# Reshaping a Nanobody Interface with ParM

The target is the bacterial chromosome segregation protein ParM, or possibly one domain of it. Its binding site combines helical surfaces, where hydrophobic side chains lie among charged ones, with adjoining loops.

Target sequence: MRLSGVQKDVLFVLYGLAERQLAGPFPAMQLFSILNKGRLQPVADTNFRRSCHTLNRHGLLSKYRDNQSLMLAFGLTEAGLEIAREVYHKRLTEME

Starting nanobody: QVQLVESGGGLVQTGGSLRLSCAASGRDGFLVVMGWFRQAPGKEREFVSSINVLFGDTFYANSVKGRFTISRDNAKNTVYLQMNSLKAEDTAVYYCAASSSFSRDLSRPEEYSYWGQGTQVTVSS

Here is the predicted structure of the unmutated complex.
Amino acid sequence: MRLSGVQKDVLFVLYGLAERQLAGPFPAMQLFSILNKGRLQPVADTNFRRSCHTLNRHGLLSKYRDNQSLMLAFGLTEAGLEIAREVYHKRLTEME
Amino acid sequence: QVQLVESGGGLVQTGGSLRLSCAASGRDGFLVVMGWFRQAPGKEREFVSSINVLFGDTFYANSVKGRFTISRDNAKNTVYLQMNSLKAEDTAVYYCAASSSFSRDLSRPEEYSYWGQGTQVTVSS
């Protein structure tokens, strides 16, 4: 499976949150904000949303909707955590 | 590719203050950590301070705690180092550094992928 740069960034951010013991699910707008703090070129909301839904369709993210606010949230699945760990390690080794 | 450009260095008397800036730019960069190292003549580069740009955590070398403050302007991809109560031993070339990955040890220069050209800070008595 080929991942886009935005999809890798989403998985990477969620992995970083999990490493800080802040496991999901996280509100989509919170993830969007964090992602754009790291990116030198901000991603558009529509591209971000599309990327999250693609990751969910591939089984890498779980999707949640709050019954009261109807806000979307996402979390890593076990498969998503595995892929996110691979993204993390690749970015670490690219420093060499 | 990520480019880092420092500014704000100069000559200052002991007890004085300076504010360094580091602007990050690039087409496809994703940054996790930005920070500052310094190198005096004949010495190895030493860690000064860093900030996690995603979550806001800050870190300082013991020699600068309470005197230096790191901060970030997210809108401009710019990190600042406010240096107060400067001492002669703070004289060095200050380098901005950045990493695209979460670091196991932010004090190690090898954990950073991108480096600026450096800006000279000289503290005279």
């Amino acid at each position: 499976m080929r991942l886009s740069g935005v999809q890798k960034d989403v998985l990477f951010v969620l992995y970083g949150l999990a490493e800080r013991q802040l496991a999901g699910p996280f509100p989509a707008m919170q993830l969007f904000s964090i992602l754009n703090k790291g990116r030198l070129q901000p991603v558009a909301d529509t591209n971000f949303r599309r990327s999250c839904h693609t990751l969910n369709r591939h089984g890498l993210l779980s999707k949640y909707r709050d019954n009261q606010s109807l806000m979307l949230a996402f979390g890593l699945t076990e498969a998503g955590l595995e892929i996110a760990r691979e993204v993390y390690h690749k970015r670490l080794t690219e420093m060499e | 590719q990520v480019q880092l450009v420092e500014s704000g260095g100069g000559l200052v008397q002991t007890g004085g203050s300076l504010r360094l800036s580091c602007a990050a730019s690039g087409r496809d960069g994703f940054l996790v950590v930005m920070g500052w190292f310094r190198q005096a003549p004949g010495k190895e580069r030493e860690f000064v301070s860093s900030i996690n740009v995603l979550f806001g955590d800050t870190f300082y070398a013991n020699s600068v705690k309470g005197r230096f403050t790191i901060s970030r302007d997210n809108a401009k991809n710019t990190v600042y180092l406010q240096m107060n109560s400067l001492k002669a031993e703070d004289t060095a070339v200050y380098y901005c550094a950045a990493s695209s990955s979460f670091s196991r040890d932010l004090s190690r220069p090898e954990e950073y992928s991108y480096w600026g050209q450096g800006t000279q800070v000289t503290v005279s008595s």

All structures and outcomes here are computed predictions, untested by experiment. Numbering runs sequentially along each chain and follows no antibody convention.

The nanobody begins with all three binding loops engaged. CDR1 follows target residues G38 to Q41, CDR2 meets target L17, R20 and I34, and CDR3 reaches target F12, G16, Y88 and R91. Each step modifies the working design, the best sequence so far, and is judged against it.

## 1. S113K

With S113K, the nanobody is predicted to bind more tightly. This CDR3 serine only grazes target M95, whereas lysine packs against it, probably because its longer hydrocarbon stem can reach the methionine. The substitution enters the working design.

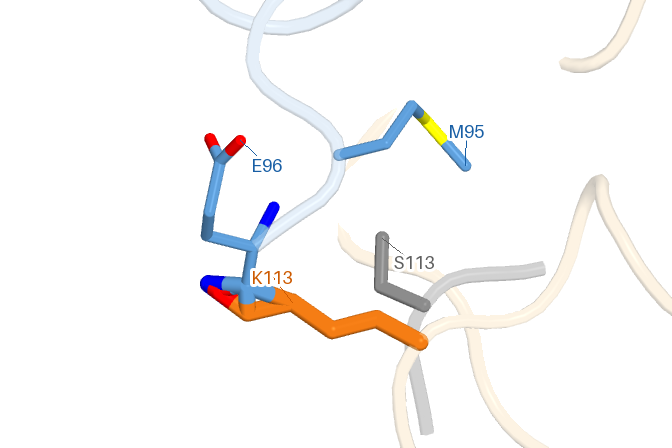
S113K beside target M95 and E96, with the old side chain gray, the new one orange and target residues blue. These views use one predicted model apiece and draw its polar contacts as dashes; the text follows the consensus of the predictions, so the two can differ.

## 2. L31K+V53I+S100T+E111P

The L31K+V53I+S100T+E111P variant is modelled to associate far less readily and is discarded. Beforehand, CDR1 residue L31 rests against target L40 and shares a backbone hydrogen bond with target G38, while the other three positions make only glancing contact. The variant cannot be placed reliably. Putting a charge at a hydrophobic contact is a plausible cause, but no substitution is isolated.

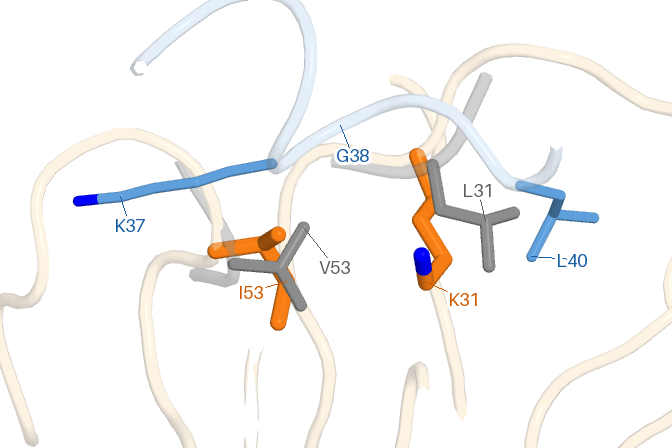
L31K and V53I with target K37, G38 and L40.

## 3. G29E+L31Y+V32P+Y112Q

Once G29E+L31Y+V32P+Y112Q is in the sequence, expected affinity is much lower. In the working design, which is kept, CDR1 residues G29 and L31 bond to the target backbone and V32 lies against target F12, while Y112 in CDR3 brushes target M95. No dependable binding arrangement emerges for the variant. Removing glycine and adding proline may together distort CDR1.

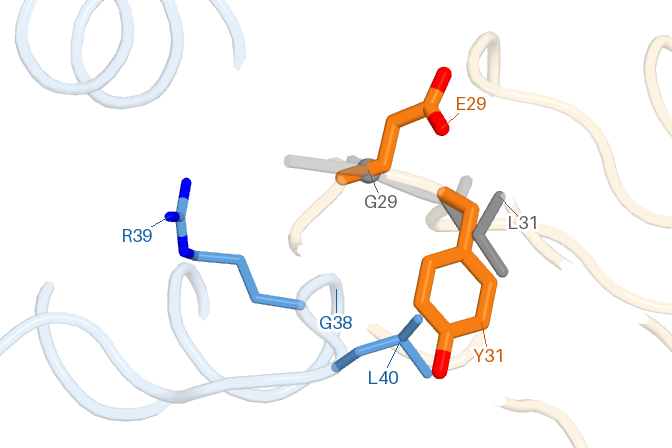
L31Y and G29E with target G38, R39 and L40.

## 4. V53I

V53I leaves predicted affinity about the same and is not adopted. This CDR2 valine skims target K37 and G38, and isoleucine skims only K37. An extra methylene seems to matter little here, which suggests that the loss in step 2 involves the other substitutions.

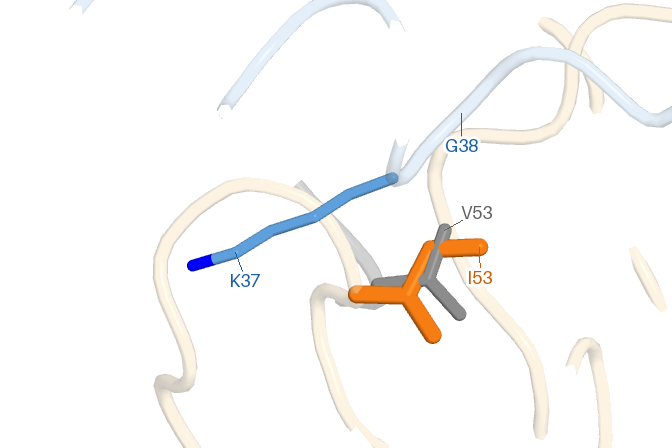
V53I with target K37 and G38.

## 5. G26P+F30N+L31H+Y114N

With G26P+F30N+L31H+Y114N, computed binding is far looser, and the set is dropped. Three substitutions fall on CDR1 contacts: G26 bonds to target Q41, F30 nestles against target D9, F12, G38 and R39, and L31 meets target G38 and L40. Y114 in CDR3 hardly reaches target E96. The variant's placement is uncertain, so a loss of hydrophobic packing is only an inference.

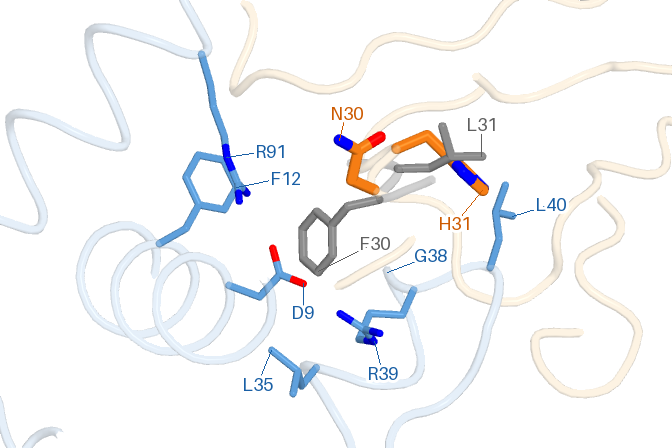
F30N and L31H laid onto the earlier design's pose, near target residues including F12, G38, R39 and L40.

## 6. S103R+Y112V

The S103R+Y112V variant is predicted to associate more readily and becomes the working design. Neither new CDR3 side chain holds a steady contact, and the slight touch of binder Y112 on target M95 disappears. Elsewhere, binder F30 and F102 both gain packing against target V13, and F102 also reaches target L17. The benefit may be indirect, through better seating of these rings, and cannot be assigned to either substitution.

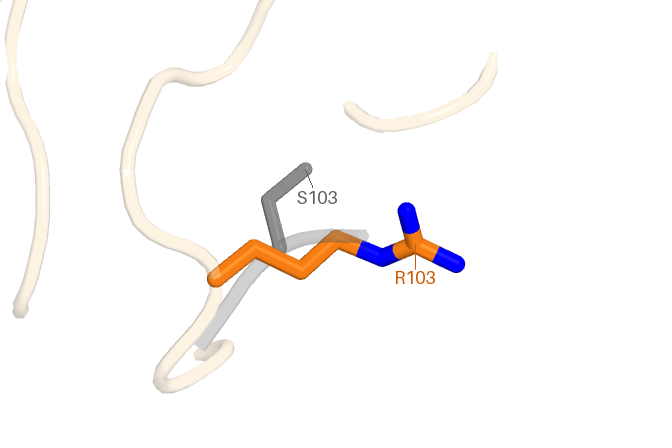
S103R with the old binder laid onto the new pose and no target residue close enough to draw.

## 7. S101F

Once S101F is introduced, modelled affinity is lower, so serine stays. This CDR3 residue lightly touches target Y88 and L92, whereas phenylalanine packs against target L92 and M95. However, hydrogen bonds are lost from the binder's F102 backbone to target Y88, and from binder K113 to the backbone of target R91. The added bulk apparently costs its neighbors more than it contributes.

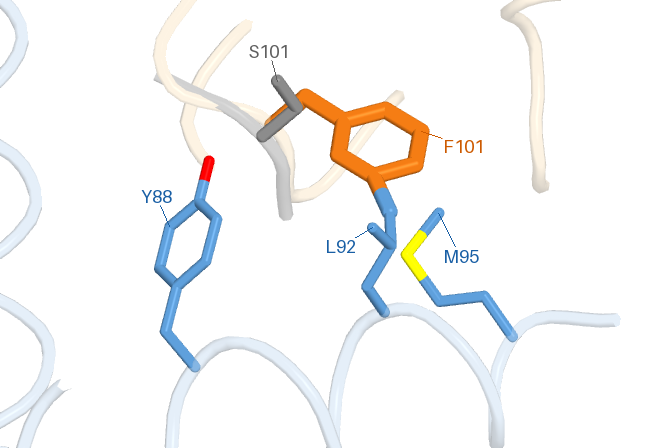
S101F with target Y88, L92 and M95.

## 8. F102L

F102L sharply diminishes predicted affinity and is rejected. This CDR3 phenylalanine contacts target F12, V13, G16, L17, R20 and Y88, with its backbone bonding to the last two. Leucine keeps no stable contact, and binder K113 loses its bond to target R91. Hydrophobicity alone seems insufficient: this helical surface probably needs the breadth of a flat ring.

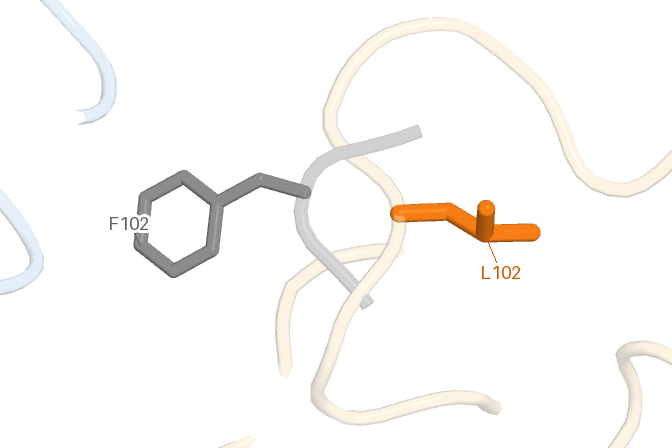
F102L with the old binder laid onto the new pose and no target residue near enough to show.

## 9. K113Y

With K113Y, the nanobody is expected to bind about as tightly as before, and lysine is retained. Tyrosine gives up the hydrogen bond to target R91 but packs against target L92 as well as M95. Binder S100 and Y114 also settle against that methionine, while F55 and D57 in CDR2 lose their packing and salt bridge with target R20. The gains and losses appear to cancel.

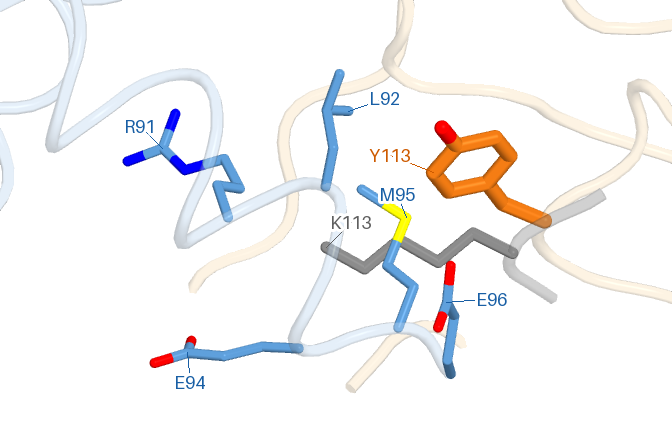
K113Y with target R91, L92, E94, M95 and E96.

## 10. F30W

The F30W variant is computed to associate much less readily and is set aside. Tryptophan preserves this CDR1 position's packing against target F12, V13, L35, G38 and R39, and adds hydrogen bonds to target D9 and E96. Binder F102, however, loses target V13. The larger ring may crowd the shared surface, although the contacts do not fully explain so large a decline.

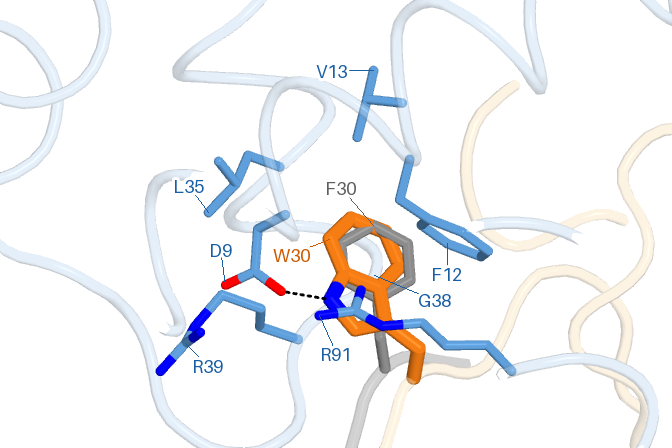
F30W among target residues including D9, F12, V13, L35 and R39.

## 11. L31H+S101R

Once L31H+S101R is present, predicted affinity is far lower, and neither substitution is kept. Histidine retains the backbone bond to target G38 but loses the packing against target L40. Arginine replaces serine's faint contacts with a salt bridge to target E94 and contacts with target E96. The nanobody shifts, and its G26 and G29 lose their bonds to target Q41 and L40. The new charge pair seemingly cannot offset a loosened CDR1.

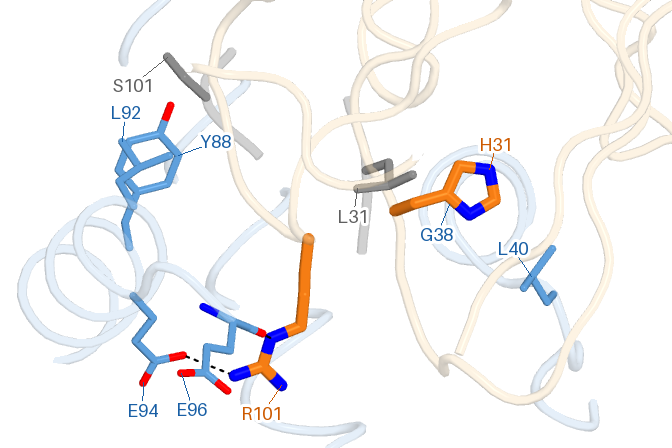
L31H and S101R with target residues including G38, L40, E94 and E96.

## 12. D57Q+F102Y

D57Q+F102Y greatly diminishes modelled affinity and is discarded. In CDR2, glutamine reduces the salt bridge with target R20 to a hydrogen bond. In CDR3, tyrosine still meets target F12, G16 and Y88 but loses V13, L17, R20 and the backbone hydrogen bonds. Binder K113 also releases target R91. The missing charge, the added hydroxyl or both could be responsible.

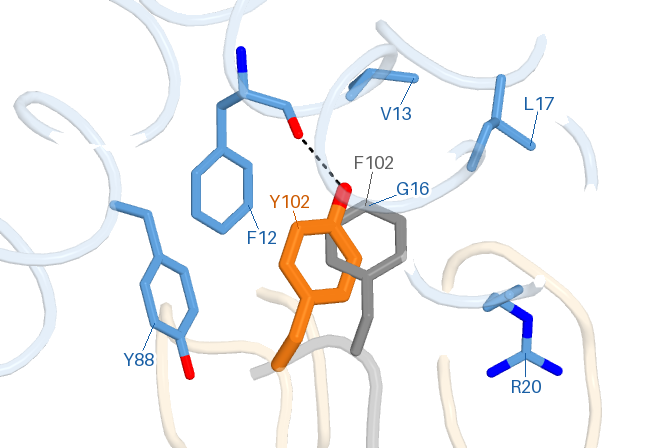
F102Y with target F12, V13, G16, L17, R20 and Y88.

## 13. G29A+F30T

With G29A+F30T, predicted binding is much looser, so the working design stands. Binder G29 normally bonds to the backbone of target L40, next to the extensively packed binder F30. The variant yields no trustworthy complex. Threonine probably cannot fill the ring's space, and alanine may restrict the loop, but their effects are not separated.

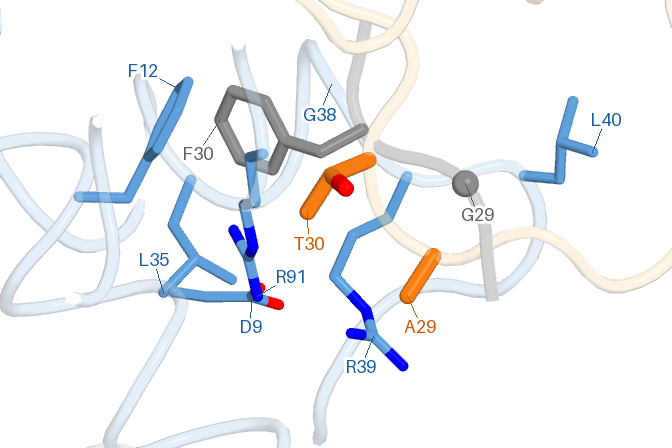
F30T and G29A with target residues including F12, L35, R39 and L40.

## 14. F30Y+L54G

The F30Y+L54G variant is expected to associate far less readily and is dropped. Tyrosine keeps the ring's contacts and adds a hydrogen bond to the backbone of target I34. Glycine removes the CDR2 leucine's packing against target I34 and K37. Binder V53 moves against target K37, while binder F102 loses target L17. The missing leucine is a plausible cause, though tyrosine may contribute.

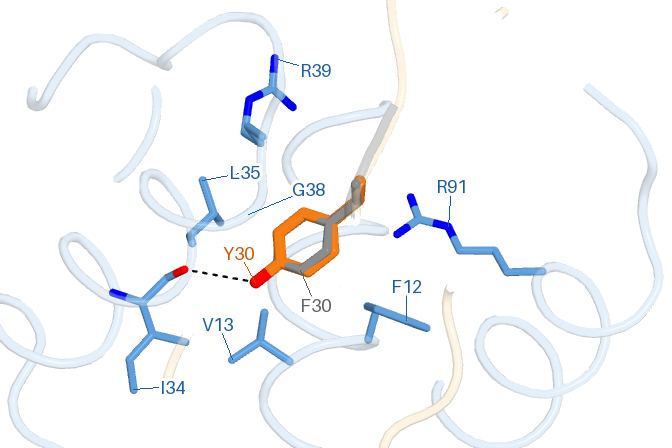
F30Y with target residues including F12, V13, I34 and L35.

## 15. L31H

Once L31H alone is in the sequence, computed affinity is much lower, and leucine stays. Where leucine engages target G38 and L40, the histidine variant has no reliable placement. This substitution could therefore suffice to explain steps 5 and 11. A polar ring appears to suit the position less well than an aliphatic side chain.

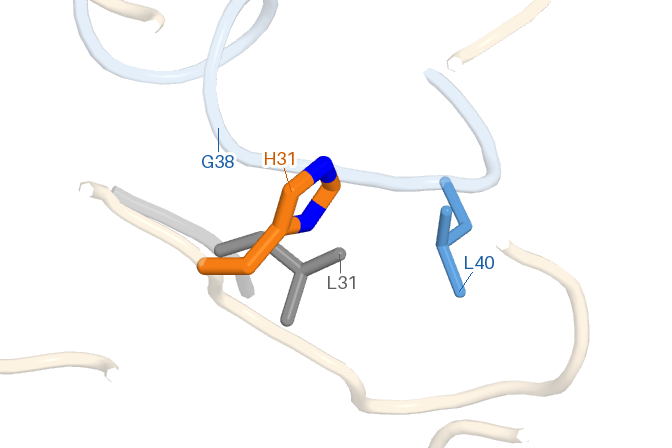
L31H with target G38 and L40.

## 16. V53I+G56D+S100L+V112Y

V53I+G56D+S100L+V112Y improves predicted affinity, and all four substitutions are carried forward. In CDR3, S100 only grazes target F12 and L92, whereas leucine packs against target F12 and R91. Binder I53 still skims target K37, and positions 56 and 112 lack steady contacts before and after.

Elsewhere, binder L54 gains a backbone hydrogen bond to target K37, and binder R104 packs against target R20 despite their like charges. The added hydrophobic surface of L100 is the most direct explanation, but it is not tested alone.

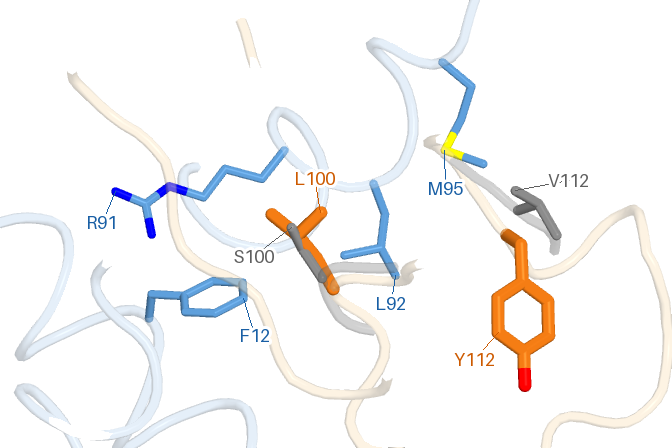
S100L and V112Y with target F12, R91, L92 and M95.

## 17. R27H+G29Y+F102N+E111G

With R27H+G29Y+F102N+E111G, the nanobody is modelled to bind far more loosely, and the set is rejected. Contacts at binder positions 27 and 111 remain faint or absent, and Y29 keeps the backbone bond to target L40. Asparagine at 102, however, merely brushes target Y88 and L92. Binder L100 loses its packing and F30 loses target V13, although binder L31, L54 and F55 gain contacts. As in step 8, removal of the F102 ring is the likely cause.

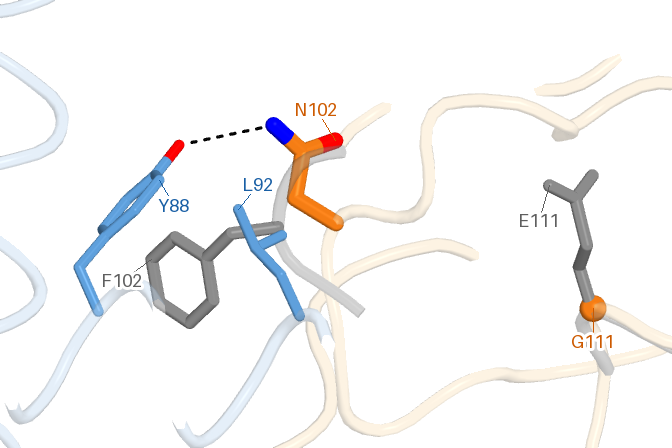
F102N and E111G near target Y88 and L92, with the old binder laid onto the new pose.

## The resulting design

The best design comes from step 16 and is predicted to bind far better than the starting nanobody, with a confidently modelled interface. It carries V53I+G56D+S100L+S103R+S113K, position 112 having returned to tyrosine.

Final sequence: QVQLVESGGGLVQTGGSLRLSCAASGRDGFLVVMGWFRQAPGKEREFVSSINILFDDTFYANSVKGRFTISRDNAKNTVYLQMNSLKAEDTAVYYCAASLSFRRDLSRPEEYKYWGQGTQVTVSS

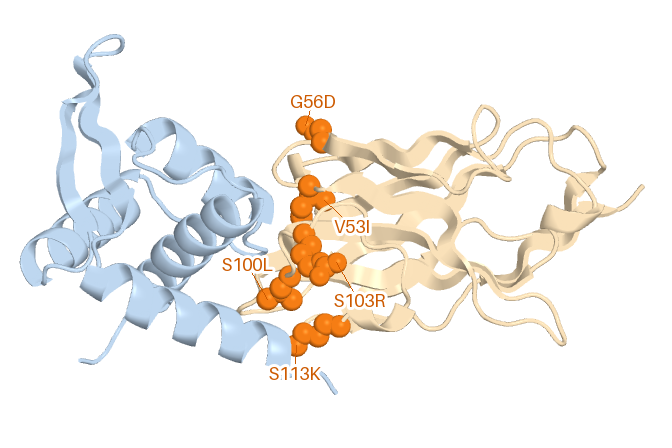
The whole final complex, with the target pale blue, the binder pale orange and side chains that differ from the start as orange spheres.

## What this target wants from a binder

The predictions favor phenylalanines at binder positions 30 and 102, covering the hydrophobic surface around target F12 and V13. They also favor a CDR1 that retains G26, G29 and L31 and lays its backbone along target G38 to Q41. Leucine is preferred at 31 even though its packing against target L40 is absent from the final model.

Around this core, the favored binder has L54 against target I34 and K37, F55 against target L17 and R20, and an acidic D57 paired with that arginine. In CDR3, it combines hydrophobic L100, a small residue at 101, and a side chain at 113 long enough to reach target M95, either lysine or tyrosine.

The predictions discourage replacing either central phenylalanine, even with another aromatic residue, making position 31 polar, or enlarging position 101. On this surface, new contacts appear to help when the central rings and backbone hydrogen bonds stay in place.